Designing a minibinder against a bacterial phosphoribosyltransferase

The target, a bacterial phosphoribosyltransferase: MFSPQLSPDAILFDDRADAGRQLAQLVLKEAQSLDASYIVYALPRGGVGIGAAIAEALHCPLDILVAKKITRPQDPELAIGAVTADGQVLRSLNVRLSGWQEALERAQTKAKEQLEQFRDRPDVTASGKIAILVDDGIATGMTISVAAKALREQQPQEIWICAPVAPAELIKRLYEYGDRVLVLATPEPFFSVSRFYRSFPQVELESAIADLKKTLQT

The starting minibinder, 87 residues long: MKSDDEQMLEFLEALSEFVKKYIGKLSDEEFLERFREFVREELPSAEIEESSLSGDLFSAVLRFGGKVYFLVYFKESGLLEEEAFPE

In silico complex, binder last:
């Protein structure tokens, strides 16, 4: 696995398919001694292909989980929380905020709209399973944390938070939300997730839908 | 008077403006020096664990009010994000 002392511009992965293959191997190694049922939840759109690689390796379902950052109209450049499509909310500050309810509703509506773009989802839940929550990288953890919070409501056996790359300092904090944290690399200094990939094109909706649909077939 | 969370909110709003004003206008070292002064002025009880400015990202880790705050500003989007964890 990577444990790099990275300079700026150091490439860790060729693309998301490369990262997904490597992450899938890490997940398999963690799973090999367990007798459990699994389900993978990917944060779209960038996480879906990576999640598909993991789901294929485990022979388990792949679903998506959508979270959106909450910004207020009067301060659209500051994210003050995150919300899932089903309404789980994360905010770090317990204060009265002007425009909070409107900001929350806008963000949740965007999450629901994105979720509705994915028509061919499995009819299974995380209840009693090991739920694997995955994105193509984690910067602050806001969206993956609220996603984990939403998964916890389904009473999974465990939640595994997985990503190819995340800041080293964040790893122990992610255990607030996940039972295991599986990350291929924790580069220092940390950059935007895209800087660790040689190729990081915007994932097209059709590609993400295709990846999700592929895992529905045995 | 003001709770820790109210102080942090005001700090984050001021930080958003600070980053927009200075990012790309100073050397990385000068920006980070100004940031340290900014924290001393705007949130004097906070402790900076780390800060960095590189490429497309400004980031900081602050301890304040019994929490650890991960702060990230993305140059391309102009979005400041935060998440807090217990110490």
């Amino acid at each position: 696995m990577f444990s790099p002392q990275l300079s700026p511009d150091a490439i860790l992965f060729d693309d998301r398919a490369d990262a997904g293959r490597q992450l899938a191997q890490l997940v398999l190694k963690e799973a090999q001694s367990l007798d459990a049922s699994y389900i993978v939840y990917a944060l779209p759109r960038g996480g879906v292909g990576i999640g598909a690689a993991i789901a294929e390796a485990l022979h388990c379902p792949l679903d998506i989980l959508v979270a959106k950052k909450i910004t207020r109209p009067q301060d659209p450049e500051l994210a003050i929380g995150a919300v899932t499509a089903d309404g789980q909310v994360l905010r770090s500050l317990n204060v009265r905020l002007s425009g909070w309810q409107e900001a929350l509703e806008r963000a949740q509506t965007k999450a629901k709209e994105q979720l509705e773009q994915f028509r061919d989802r499995p009819d299974v839940t995380a209840s009693g399973k090991i739920a694997i929550l995955v994105d193509d990288g984690i910067a602050t953890g806001m969206t993956i944390s609220v996603a984990a919070k939403a998964l916890r409501e389904q009473q999974p056996q465990e939640i595994w938070i997985c990503a190819p790359v995340a800041p080293a300092e964040l790893i122990k904090r992610l255990y607030e939300y996940g039972d295991r944290v599986l990350v291929l690399a924790t580069p220092e200094p940390f950059f935007s997730v895209s800087r660790f990939y040689r190729s990081f094109p915007q994932v097209e909706l059709e590609s993400a839908i295709a990846d999700l649909k592929k895992t529905l077939q045995t | 008077m003001k709770s820790d969370d109210e102080q942090m909110l005001e700090f984050l709003e001021a930080l958003s403006e600070f980053v927009k004003k200075y990012i790309g206008k100073l050397s990385d070292e000068e920006f980070l020096e100004r940031f340290r002064e900014f924290v001393r002025e705007e949130l004097p009880s906070a402790e900076i664990e780390e800060s960095s400015l590189s490429g497309d990202l400004f980031s900081a880790v602050l301890r304040f009010g019994g929490k650890v705050y991960f702060l990230v500003y993305f140059k391309e989007s102009g979005l400041l994000e935060e998440e807090a964890f217990p110490e």

The binder's fourth strand pairs with a target loop at Glu77 and Ala79, then runs past target Thr140 and Met142 toward a helix bearing Leu170 and Arg173. Its first helix lies against target Leu78, Leu93 and Leu97, while its first two strands reach target Phe190 and Phe191. All structures and binding outcomes here are predictions, with no affinity measurements behind them. Each variant carries mutations in the binder and is compared with the reference, the best design so far.

1. Ser3→Thr and Val61→Gln alter a loop residue that grazes target Val95 and a second-strand residue with no stable target contact. The variant ranks higher and becomes the reference. Neither new side chain steadily engages the target. Contacts shift elsewhere, including a new backbone hydrogen bond from binder Asp56 to target Phe190, but they do not clearly explain the gain.

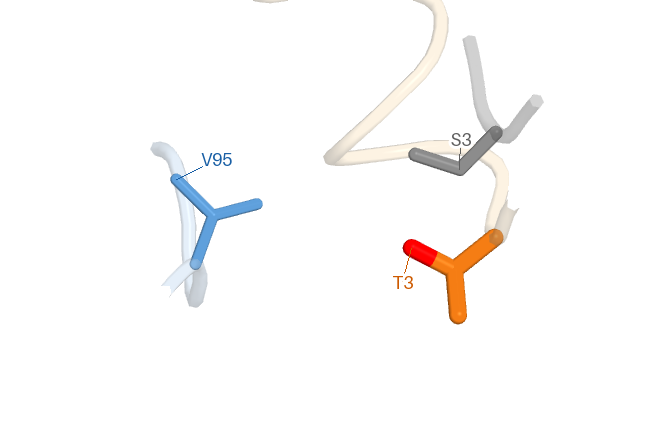
Ser3→Thr near target Val95, with the old side chain gray, the new one orange and target residues blue. In every panel, a dashed line is a polar contact in that particular model; the text goes by what most predictions agree on, which may be fewer bonds.

2. Lys20→Ser removes a first-helix salt bridge to target Glu77, and Glu81→Trp replaces a fourth-strand residue that pairs with target Lys69 and hydrogen-bonds to Thr140. Together they are predicted to impair binding severely, and both are discarded. The complex cannot be modelled with confidence. Lost charge pairing and the bulk of tryptophan are both plausible causes.

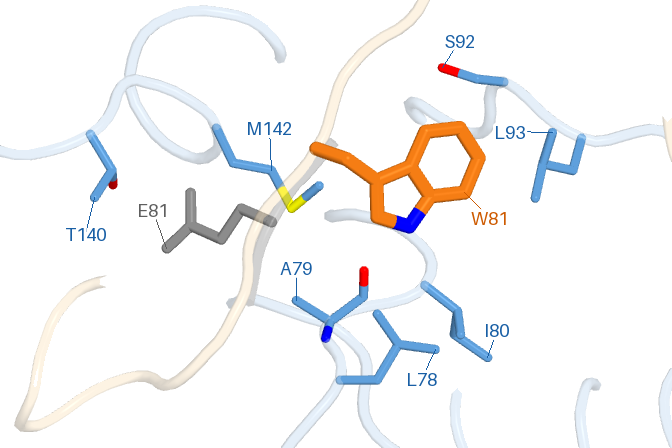
Glu81→Trp, overlaid on the reference pose, near target Ala79, Thr140 and Met142.

3. Leu57→Tyr changes a second-strand contact with target Pro167, while Glu82→Ala removes a fourth-strand side chain that hydrogen-bonds to target Ser92. Predicted binding improves, and both mutations are kept. Tyr57 lies against target Phe190 and Phe191, and the Ala82 backbone hydrogen-bonds to target Ala79 and Ser92. Aromatic packing, closer strand pairing or both may be responsible.

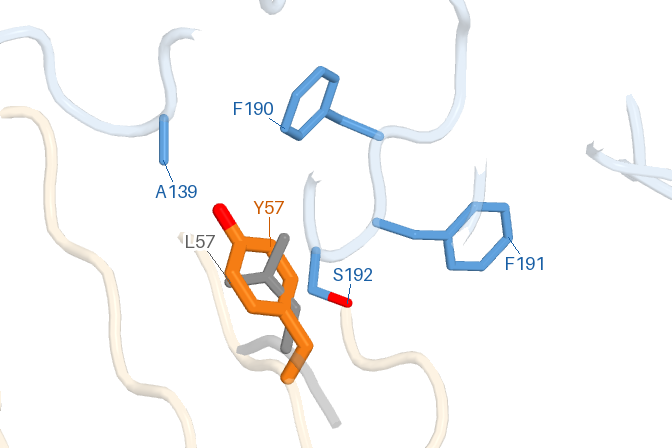
Leu57→Tyr near target Phe190 and Phe191, with the old binder overlaid on the new pose.

4. Leu79→Ile moves the branch point of a fourth-strand side chain resting on target Glu77, Leu78 and Ala79. The ranking is essentially unchanged, so leucine stays. Isoleucine still touches Glu77 and Leu78, which appears sufficient.

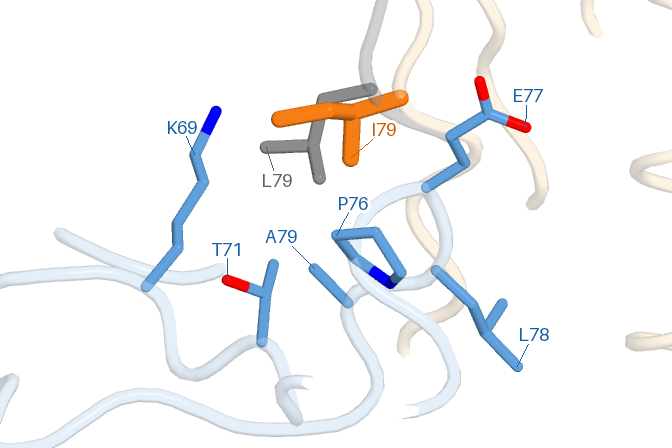
Leu79→Ile beside target Glu77, Leu78 and Ala79.

5. Glu83→Met replaces a fourth-strand carboxylate that touches target Leu90 and Met142 and hydrogen-bonds to Ser145 and the Met142 backbone. This mutation is predicted to improve binding and joins the reference. Methionine gives up the hydrogen bonds but settles among target Leu90, Thr140, Met142 and Tyr177. This largely nonpolar pocket probably suits it better than a charge, which is costly to remove from water.

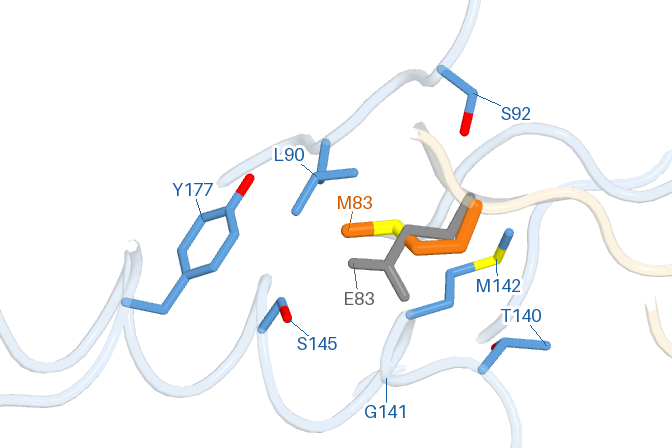
Glu83→Met among target Leu90, Thr140, Met142 and Tyr177.

6. Val68→Thr and Phe85→Gln make two residues polar: a third-strand valine touching target Arg173, and a fourth-strand ring covering target Leu170, Arg173 and Tyr177. The pair ranks lower and is dropped. Thr68 has no lasting contact, and Gln85 only brushes target Arg173 and Glu176. Lost packing against the target helix is the likely cost, though the two effects cannot be separated here.

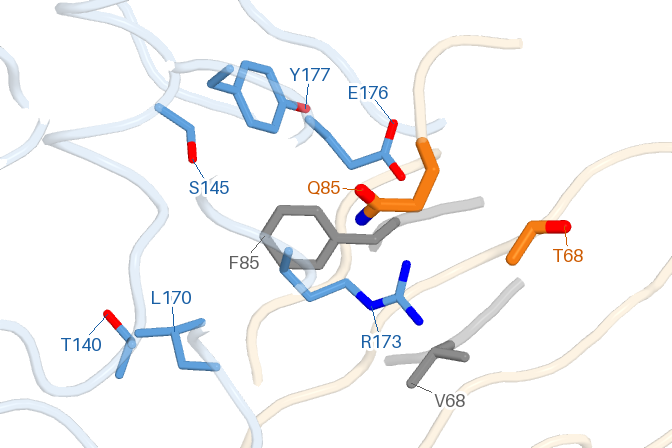
Phe85→Gln and Val68→Thr near target Leu170, Arg173 and Tyr177.

7. Glu81→Lys reverses the charge of the residue bonded to target Lys69 and Thr140. The reversal is predicted to impair binding, so glutamate remains. Lys81 touches both residues, but the salt bridge and hydrogen bond are gone, and its positive charge probably repels Lys69.

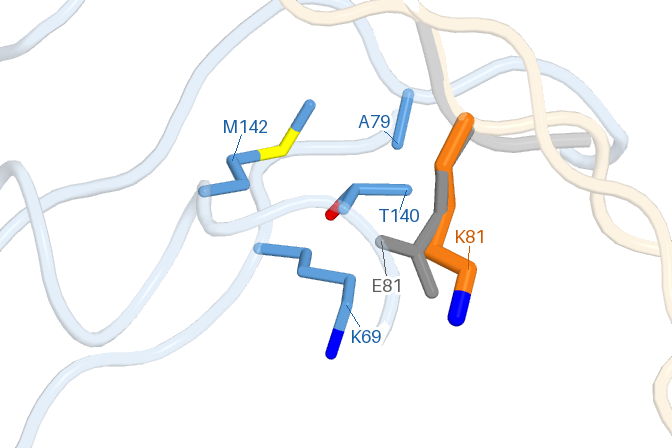
Glu81→Lys beside target Lys69 and Thr140.

8. Val68→Ile enlarges a contact with target Arg173, and Met83→Phe puts a ring where methionine meets target Leu90, Thr140, Met142 and Tyr177. The variant ranks about level with the reference, which stands. Ile68 adds target Glu169, while Phe83 exchanges Thr140 and Tyr177 for Gly141 and Ser145. The pocket seems to accept more than one hydrophobic shape.

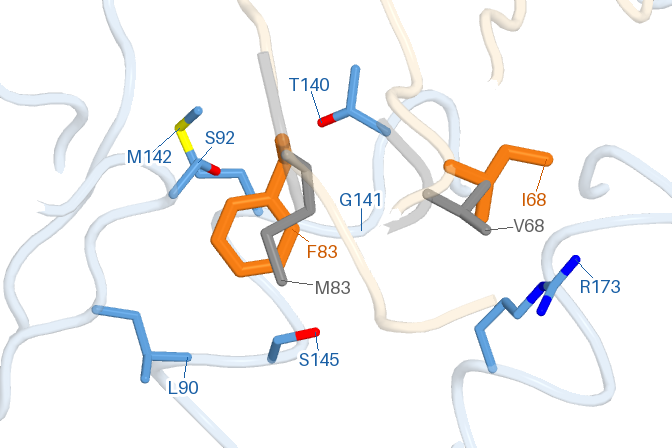
Met83→Phe and Val68→Ile with target Leu90, Met142 and Arg173.

9. Phe85→Met substitutes a flexible chain for the ring on target Leu170, Arg173 and Tyr177. The result ranks lower, and phenylalanine is retained. Met85 reaches only Arg173. Taken with the glutamine variant, this suggests that the helix favors a broad ring and that hydrophobicity alone is not enough.

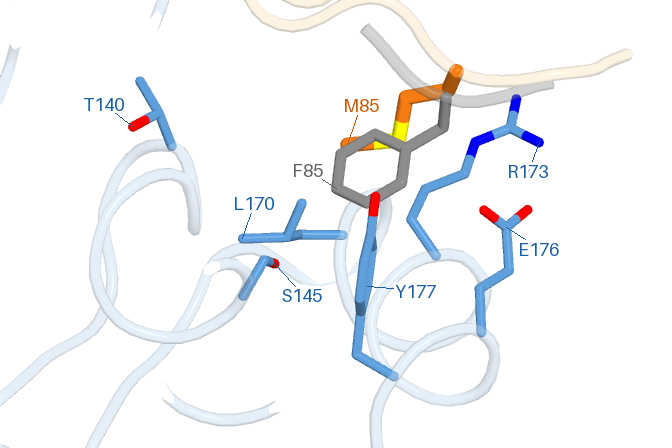
Phe85→Met near target Leu170, Arg173 and Tyr177.

10. Asp5→Asn neutralizes a first-helix residue that touches target Leu93 and bonds to the Asn94 backbone. Ser54→Phe replaces a first-strand residue that touches target Phe191 and bonds to Arg195. Predicted binding hardly moves, and neither is adopted. Asn5 preserves its hydrogen bond, whereas Phe54 loses its own and contacts target Leu6, Pro189 and Phe191, perhaps an even trade.

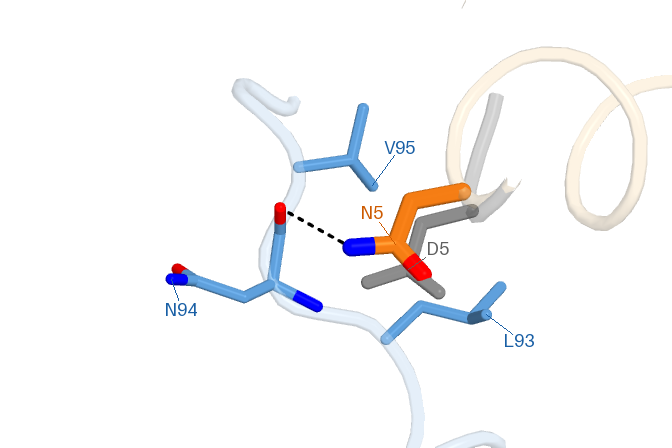
Asp5→Asn beside target Leu93, Asn94 and Val95.

11. Leu9→Ser shortens a first-helix side chain lying against target Leu93 and Leu97. It makes little difference to the ranking, and the reference is unchanged. Serine touches target Val95 instead, so the leucine contacts appear dispensable.

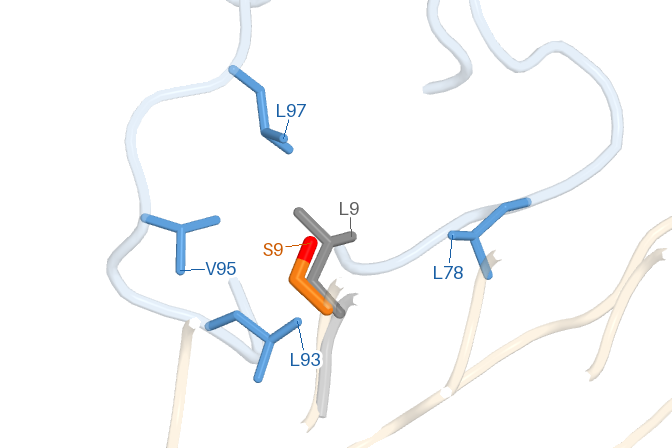
Leu9→Ser near target Leu93, Val95 and Leu97.

12. Gln61→Asp adds a charge at a position that now touches target Glu169, and Leu79→Val trims the residue on target Glu77, Leu78 and Ala79. The pair is neutral in the prediction and is not kept. Asp61 scarcely reaches Glu169, which may limit repulsion. Val79 holds the same contacts as isoleucine did, again suggesting a tolerant position.

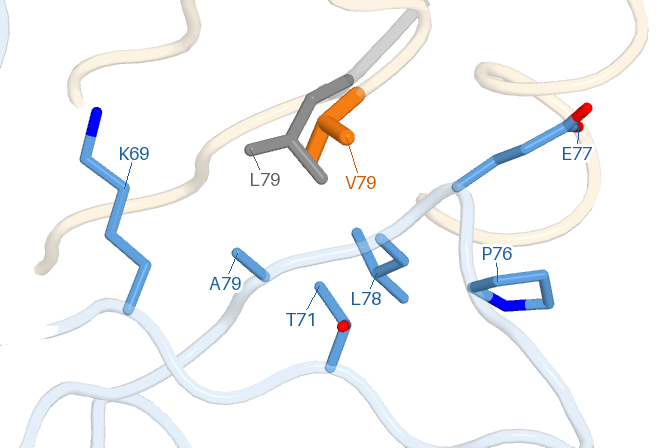
Leu79→Val beside target Glu77, Leu78 and Ala79.

13. Ser16→Phe enlarges a first-helix residue that just reaches target Glu77. With the ranking about the same, serine stays. The ring rests on Glu77, but binder Lys20 loses its salt bridge to that residue, so the effects may cancel.

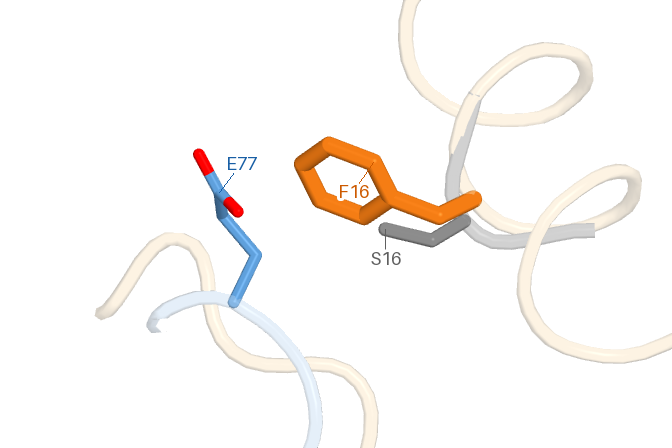
Ser16→Phe beside target Glu77.

14. Leu80→Pro alters the fourth-strand residue whose backbone pairs with target Glu77 and Ala79 and whose side chain meets Leu78. Glu87→Lys changes the terminal residue, which grazes target Arg173. The variant ranks far lower and is rejected. Lys87 remains peripheral, while Pro80 loses both backbone hydrogen bonds and only skims the loop. Proline lacks an amide hydrogen and fits strands poorly, making it the likelier cause, although it is not tested alone.

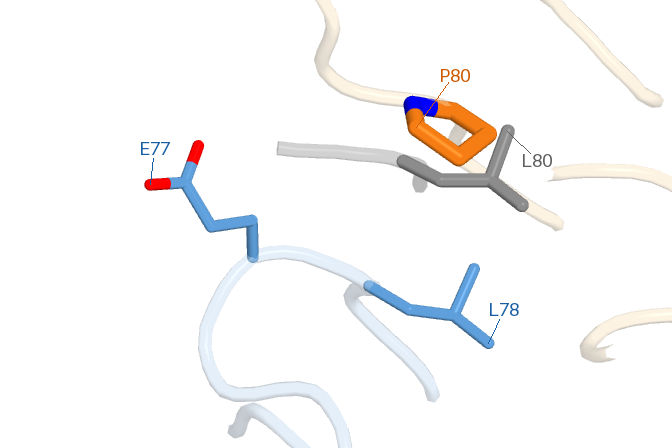
Leu80→Pro beside target Glu77 and Leu78.

15. Tyr57→Arg replaces the ring on target Phe190, Phe191 and Ser192, and Lys67→Tyr replaces a third-strand residue hydrogen-bonded to the target Ser92 backbone. The combination is predicted to impair binding and is set aside. Arg57 still meets both phenylalanines and bonds to the Phe191 backbone, but Tyr67 finds no steady partner. The loss could reflect the missing ring, the missing Ser92 bond or both.

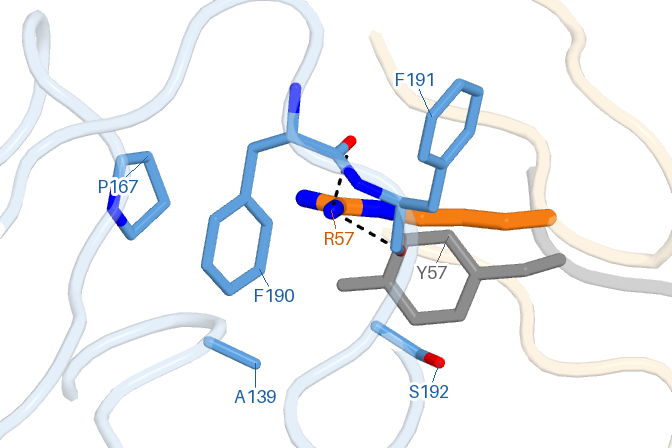
Tyr57→Arg near target Phe190, Phe191 and Ser192.

16. Tyr69→Asn shrinks a third-strand residue touching target Leu93, and Leu80→Gly removes the side chain on target Leu78. This variant ranks lower, leaving the reference in place. Gly80 maintains the backbone pairing, yet both side-chain contacts disappear. Reduced hydrophobic packing, possibly compounded by glycine's flexibility, is a reasonable explanation.

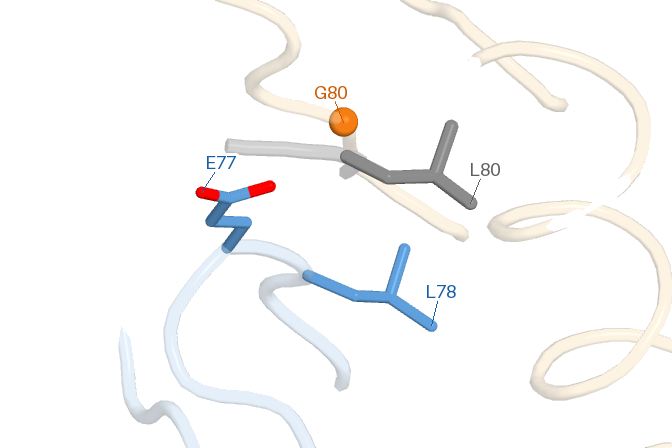
Leu80→Gly beside target Glu77 and Leu78.

The best design is variant 5, which carries Ser3→Thr, Leu57→Tyr, Val61→Gln, Glu82→Ala and Glu83→Met. It ranks far higher than the starting design, and its interface is predicted with confidence.

Its sequence: MKTDDEQMLEFLEALSEFVKKYIGKLSDEEFLERFREFVREELPSAEIEESSLSGDYFSAQLRFGGKVYFLVYFKESGLLEAMAFPE

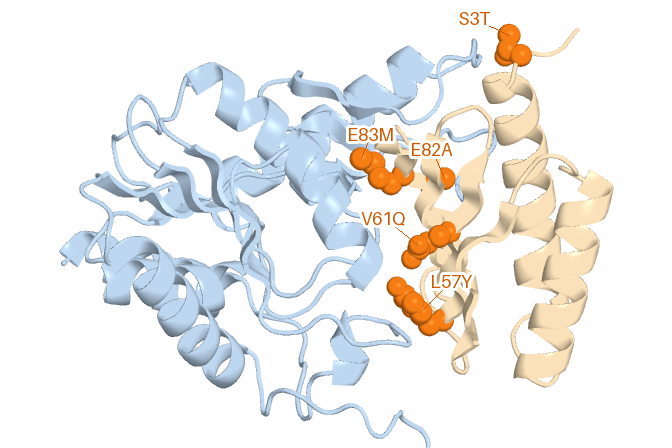
The final complex, with the target pale blue, the binder pale orange and side chains that differ from the start as orange spheres.

The predictions favor an interface built around the binder's fourth strand. Single mutations give the clearest guidance: a carboxylate at position 81 facing target Lys69 and Thr140, a hydrophobic residue such as methionine at 83 between target Leu90 and Met142, and an aromatic ring at 85 across target Leu170, Arg173 and Tyr177. Paired mutations support, less directly, leucine at 80 with its backbone paired to the target loop, alanine at 82, and tyrosine at 57 against target Phe190 and Phe191. They also give some reason to preserve binder Lys67 and Tyr69.

Binder positions 5, 9, 16, 54 and 79 tolerate the substitutions tried, without predicted benefit. The models disfavor a positive charge at 81 and loss of the ring at 85, and probably also a bulky residue at 81 and proline or glycine at 80.